# Substitutions in a minibinder against the molybdopterin synthase sulfur carrier subunit

The starting design is a 67-residue minibinder that lays two helices against the molybdopterin synthase sulfur carrier subunit from Pseudomonadota. All structures and binding effects described here are computed, not measured.

Target sequence: MSKELTVRYFAMFRENAGKTEERVTTSAATAADLFRELHDRHGSAEPLAHCKVAINDEMASWDSVLTDGDTVLLFPPVAGG

Starting binder: MTKRLRLALQVAQLVINDPGPPTEDILTDVENFLRNAGRGVSPEDRRKVDATLRKLEVVRQALKAMQ

Modelled complex:
């Protein structure tokens, strides 16, 4: 089912996307599905397991179900090396 | 405290507690996120924000020393 989300990018994800946030229309069911879709779009190489996600200002799991209108924050690994 | 401030403090602690050095971009974004979330908060929350920013500054100085 298609939904509209606000996705906010942190650090290198912001650089890869070329923007701090964007409105995304997607059929992704979970945060993990959304991450993979955005990874394909923006060319991120970071494994999902090394990253963090927050939904509506709360730390969330990658299995979290996305709801229309959600704000999703994507954080890359905090350590660069 | 707000959910956003709690999140910003949590993210900052991830950087502070990680044994590996952050990139400067990650550090700067974490600092900015925390500063923005900490605008107009109670004096108690302001102290938590300030203490956390000081810890992030220690991380920044350690990062500079590696260069």
């Amino acid at each position: 089912m298609s939904k509209e989300l606000t996705v906010r990018y942190f650090a290198m994800f912001r650089e890869n996307a070329g923007k701090t946030e964007e409105r995304v229309t997607t059929s992704a069911a979970t945060a993990a599905d959304l991450f993979r879709e955005l990874h394909d779009r923006h060319g991120s190489a970071e494994p999902l397991a090394h990253c963090k996600v927050a939904i509506n200002d709360e730390m969330a799991s990658w299995d979290s179900v996305l709801t229309d209108g959600d704000t999703v924050l994507l954080f890359p690994p905090v350590a660069g090396g | 405290m707000t959910k956003r401030l709690r999140l910003a403090l949590q993210v900052a602690q991830l950087v502070i507690n990680d044994p590996g050095p952050p990139t400067e971009d990650i550090l700067t974004d974490v600092e900015n996120f925390l500063r923005n979330a900490g605008r107009g908060v109670s004096p108690e929350d302001r102290r938590k924000v300030d203490a956390t920013l000081r810890k992030l500054e220690v991380v920044r100085q350690a990062l500079k020393a590696m260069q």

On the binder's first helix, K3 and R4 form salt bridges with target E58 and D57, and binder L7, V11, L14 and V15 add nonpolar contacts. A loop leads to the second helix, where binder I26, D29 and F33 face the region around target F10 and A11. This design is the current lead until a mutant outranks it, and each mutant is made from the current lead.

## 1. F33->M

Binder F33, on the second helix, rests against target F10 and L73. The model says F33->M leaves the interface about as strong, so the current lead stands. Methionine keeps target F10 and gives up L73, suggesting that the latter contact is dispensable.

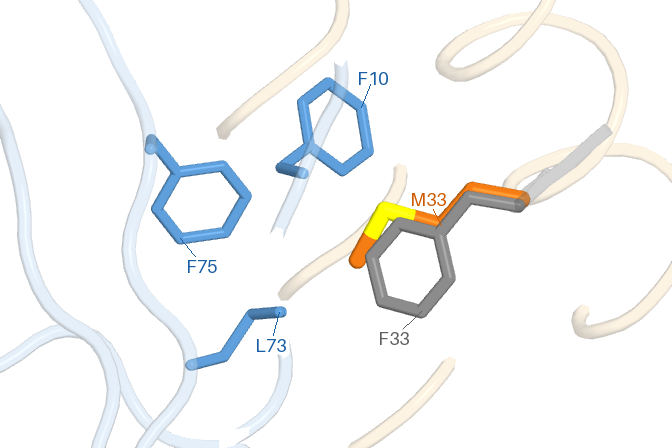
F33->M near target F10, L73 and F75, with the old side chain gray, the new one orange and target residues blue. In every panel, a dashed line is a polar contact in that particular model; only those that persist from model to model count as bonds in the text.

## 2. D18->S + F33->N

Binder D18, in the loop, touches target V78, while binder F33 covers target F10 and L73. With both replaced, the predicted complex seems more loosely bound. Serine only grazes the target, asparagine retains just target F10, and binder R4 loses its salt bridge. A polar amide may suit this hydrophobic patch poorly, but either substitution could be responsible.

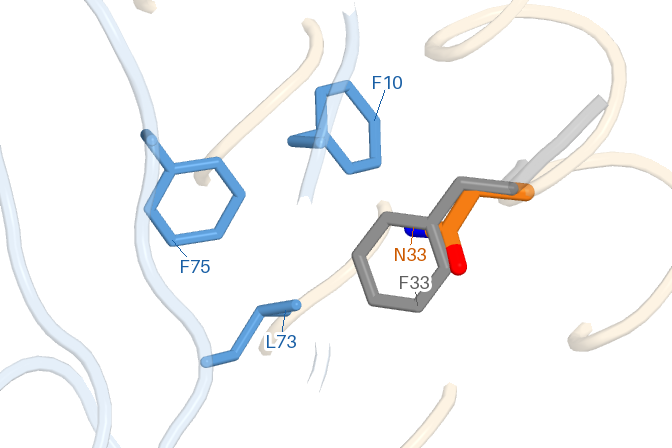
F33->N beside target F10, L73 and F75.

## 3. K3->N + D29->V

Binder K3 pairs with target E58. Binder D29 touches target F10, pairs with target R14 and hydrogen-bonds to the backbone of target A11. The predicted verdict is an impaired binder. The pose changes, leaving asparagine without a stable partner and valine against target D57. The lost polar interactions probably helped set the binder's orientation.

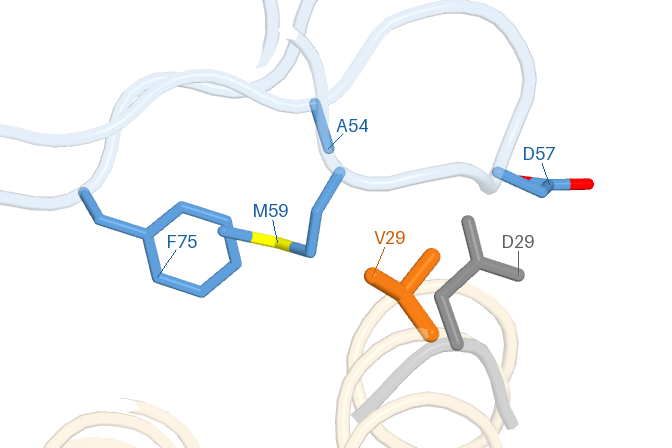
D29->V with target A54, D57, M59 and F75, the old binder laid onto the new pose.

## 4. L7->Q

Binder L7, on the first helix, sits among target A54, D57 and M59. The model says L7->Q greatly weakens the interface. No reliable pose emerges, but a likely cause is the cost of burying an amide where leucine needed no hydrogen-bond partners.

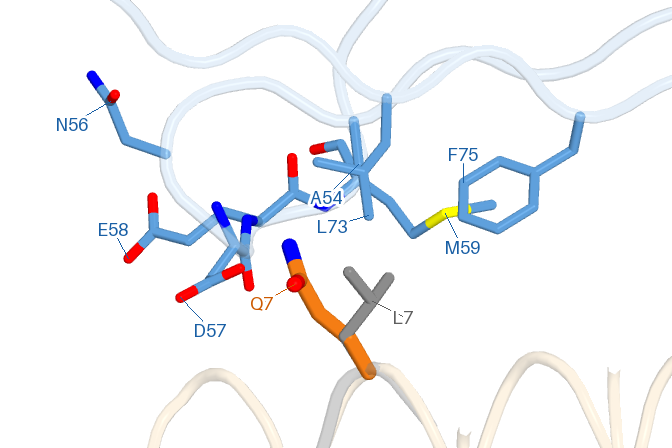
L7->Q laid onto the earlier pose, with target residues including A54, D57 and M59.

## 5. R4->V + D29->N

Binder R4 pairs with target D57, close to the like charge of target R8, and binder D29 pairs with target R14. With both substitutions, the modelled complex seems far more loosely bound, and the binder cannot be placed with confidence. Removing a salt bridge from each helix is a plausible cause, though their shares cannot be separated.

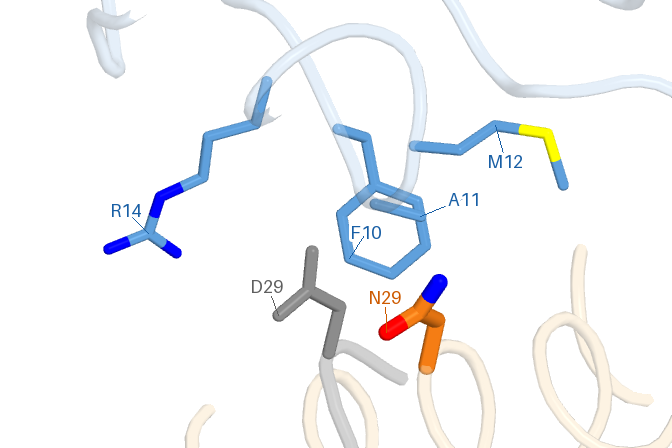
D29->N with target F10, A11, M12 and R14.

## 6. I26->F

Binder I26, on the second helix, contacts target A11 and V78. The computed verdict is a greatly improved binder, which becomes the current lead. Phenylalanine keeps those neighbours and reaches target P76, P77 and G81, while binder T23 meets target G80 and G81. The ring apparently fills space beside the target's tail that isoleucine leaves open.

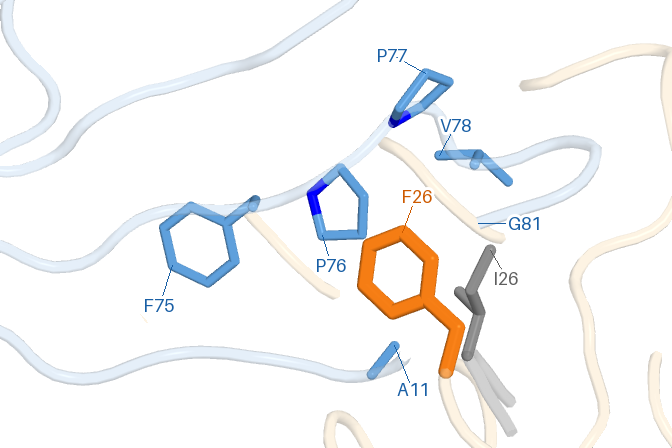
I26->F among target A11, F75, P76, P77, V78 and G81.

## 7. D25->N + F33->W

Binder D25 lies near the like charge of target E15, and binder F33 contacts target F10 and L73. The model says this pair weakens the interface. Asparagine hydrogen-bonds to target E15 and tryptophan adds target F75, but binder R4 loses target D57. Perhaps the larger ring shifts the first helix, although neither substitution is tested alone.

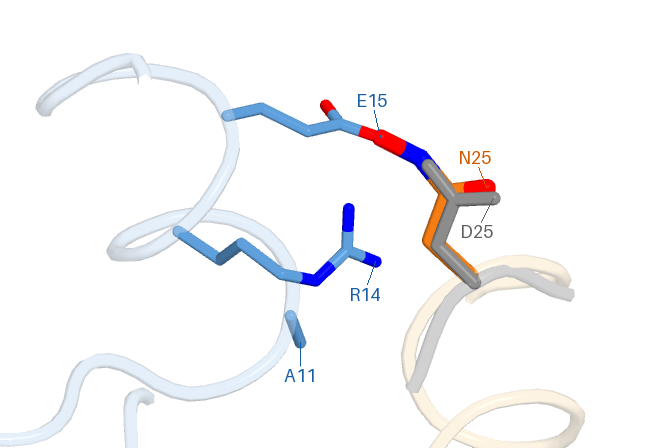
D25->N near target A11, R14 and E15.

## 8. V15->F

Binder V15, on the first helix, leans on target V78. With V15->F, the predicted complex seems much more loosely bound. The ring still touches target V78 and binder F26 gains target F10, but binder T23 loses target G80 and G81. The added bulk may disturb the seating of the target's tail.

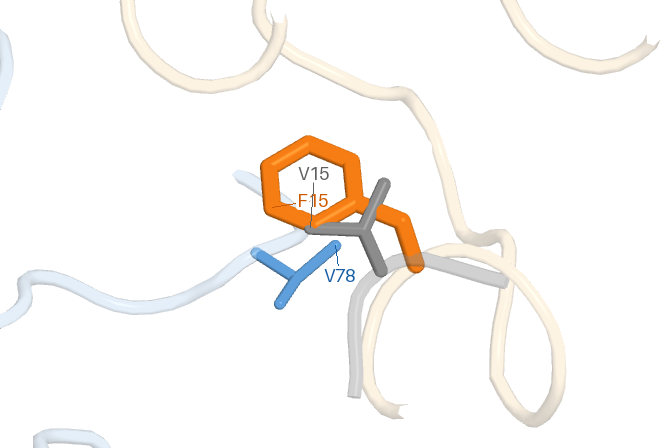
V15->F beside target V78.

## 9. L14->M

Binder L14 lies against target K52. The predicted verdict on L14->M is an equivalent binder, and leucine stays. Methionine touches target M59 instead, apparently exchanging one contact for another of similar worth.

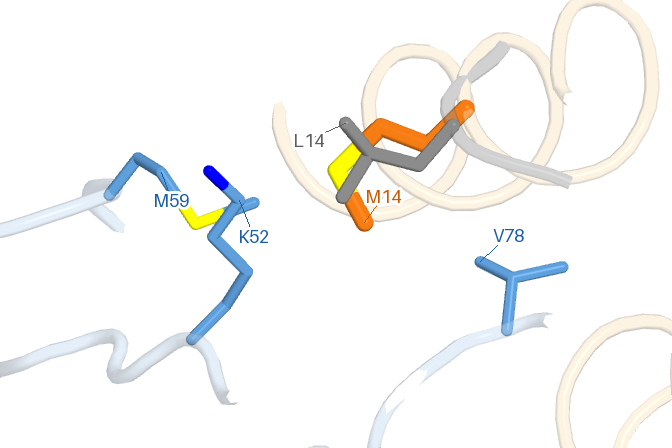
L14->M with target K52, M59 and V78.

## 10. G20->W

Binder G20, in the loop, only brushes target V78 and A79. The model says G20->W weakens the interface. Tryptophan settles on target A79, binder F26 gains target F10 but loses P77, and binder T23 loses target G81. The new contacts may not repay the disruption along the tail.

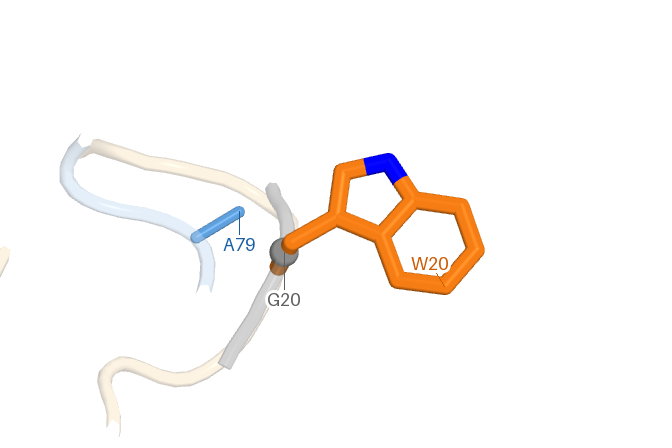
G20->W beside target A79.

## 11. D29->I

Binder D29 engages target F10, R14 and the backbone of A11. With D29->I, the computed complex seems far more loosely bound, and no dependable pose results. Isoleucine can form neither the salt bridge nor the hydrogen bond, which suggests that losing aspartate also contributes in mutants 3 and 5.

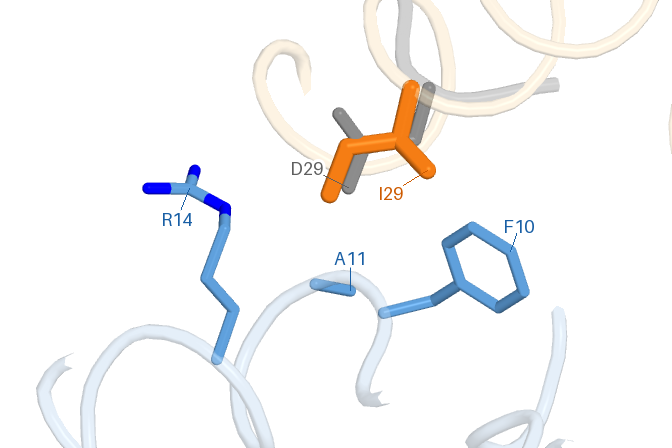
D29->I with target F10, A11 and R14.

## 12. G20->R + D25->S

Binder G20 skims target V78 and A79, and binder D25 faces the acidic target E15. The predicted verdict is an improved binder, and both substitutions enter the current lead. Arginine contacts target A79 and serine target A11. Binder T23 gains a backbone-to-backbone hydrogen bond with target V78, and binder V11 and F26 reach target F10. In exchange, binder V15 and D18 release target V78, and binder T23 releases target G80. Relieved charge repulsion and a reseated loop could both contribute.

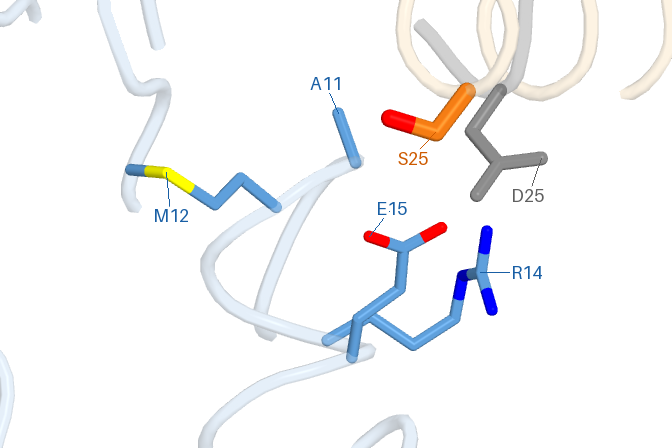
D25->S near target A11, M12, R14 and E15.

## 13. P22->V

Binder P22, in the loop, makes only glancing contact with target V78 and A79. The model says P22->V sharply weakens the interface. Valine finds no lasting partner, binder R20 leaves target A79, and the backbone bond from binder T23 disappears, although binder P21 and F26 gain contacts. Proline probably matters by holding the loop in shape.

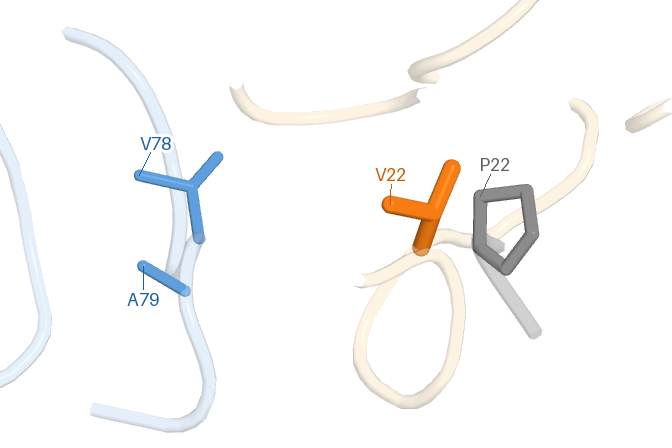
P22->V beside target V78 and A79.

## 14. V30->S

Binder V30, on the second helix, presses on target F10. With V30->S, the predicted complex seems more tightly bound, and this becomes the current lead. Serine hardly reaches target F10, but binder S25 hydrogen-bonds to the backbone of target M12 and binder F26 gains target F75, while binder F33 loses target L73. The smaller side chain may let the helix settle more favorably.

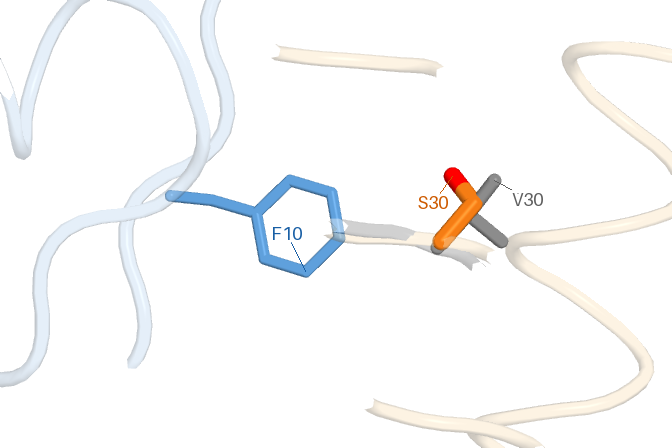
V30->S beside target F10.

## 15. S25->M

Binder S25 touches target A11 and bonds to the backbone of target M12. The computed verdict is an equivalent binder, so serine stays. Methionine spreads over target A11, M12 and E15, perhaps making up for the lost hydrogen bond.

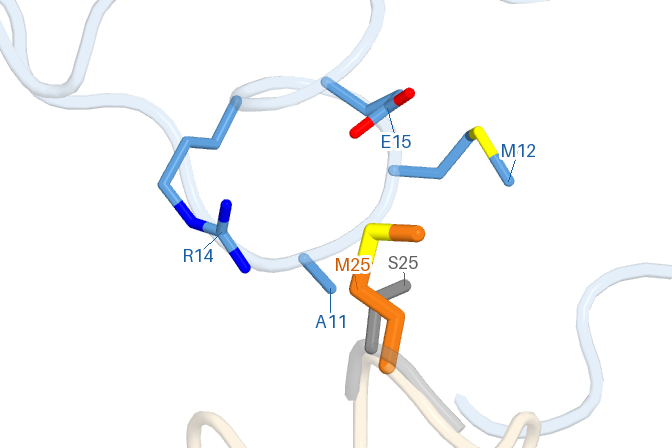
S25->M with target A11, M12, R14 and E15.

## 16. Q10->V

Binder Q10, on the first helix, scarcely reaches target M59. The model says Q10->V leaves the interface about as strong, and the current lead is unchanged. Valine's contact is equally marginal, as expected at the rim of an interface.

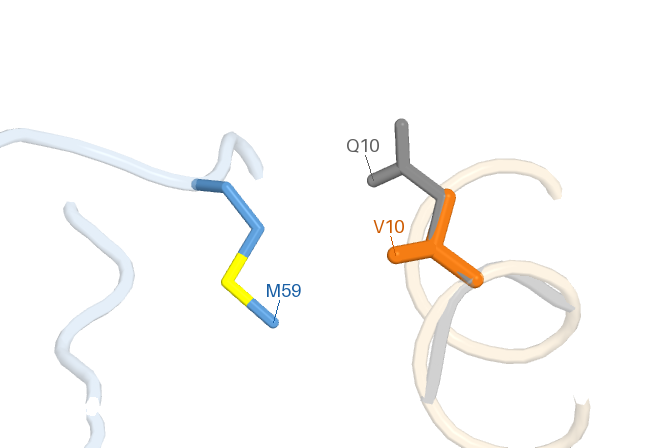
Q10->V near target M59.

## 17. F26->I

Binder F26 nestles among target F10, A11, F75, P76, P77 and V78. With isoleucine restored, the modelled complex seems more loosely bound. Target F75 and P77 fall out of its reach, though binder V15 regains target V78. This supports the idea that the ring fills the site better.

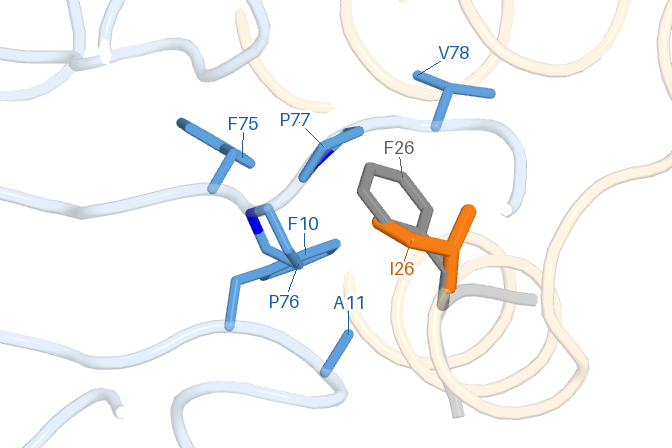
F26->I among target F10, A11, F75, P76, P77 and V78.

## 18. Q10->F + S25->Y

Binder Q10 grazes target M59, and binder S25 engages target A11 and M12. The predicted verdict is an equivalent binder, and neither substitution is kept. Phenylalanine rests on target M59, tyrosine covers target A11, M12 and E15, and binder T23 meets target G80 and G81. These added contacts do not explain the unchanged outcome.

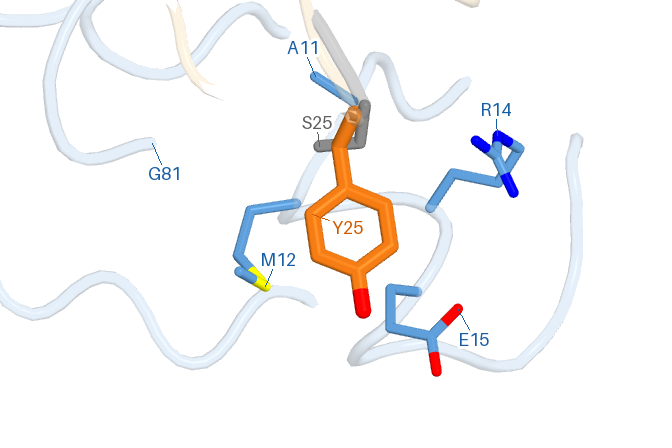
S25->Y with target A11, M12, R14, E15 and G81.

## What the target asks of a binder

The best design is mutant 14, carrying G20->R + D25->S + I26->F + V30->S. It is predicted to bind far better than the start, with a confidently modelled interface.

Final binder: MTKRLRLALQVAQLVINDPRPPTESFLTDSENFLRNAGRGVSPEDRRKVDATLRKLEVVRQALKAMQ

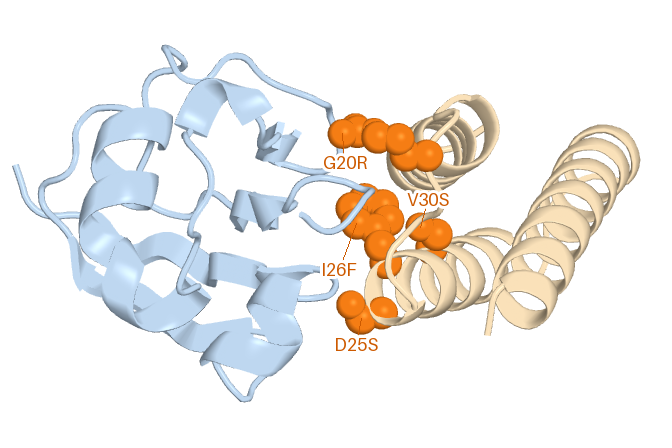
The final complex, with the target pale blue, the binder pale orange and side chains that differ from the start as orange spheres.

The predictions favor an aromatic ring at binder position 26, lodged between target F10, A11 and the stretch from F75 to V78. They also favor aspartate at binder 29, facing target R14 and the A11 backbone, and leucine at binder 7, against target A54 and M59. Binder K3 and R4 complement target E58 and D57, though neither is changed alone.

In the binder's loop, the predictions favor proline at 22, and arginine at 20 when combined with serine at 25. On the second helix, serine outranks valine at 30, position 25 accepts serine, methionine or tyrosine, and 33 accepts phenylalanine or methionine. Binder positions 10 and 14 tolerate the substitutions tried.

The predictions argue against a polar amide at binder 7, removing the carboxylate at 29, replacing the proline at 22, and bulky aromatics at 15 or 20, where extra size appears to unsettle the target's tail.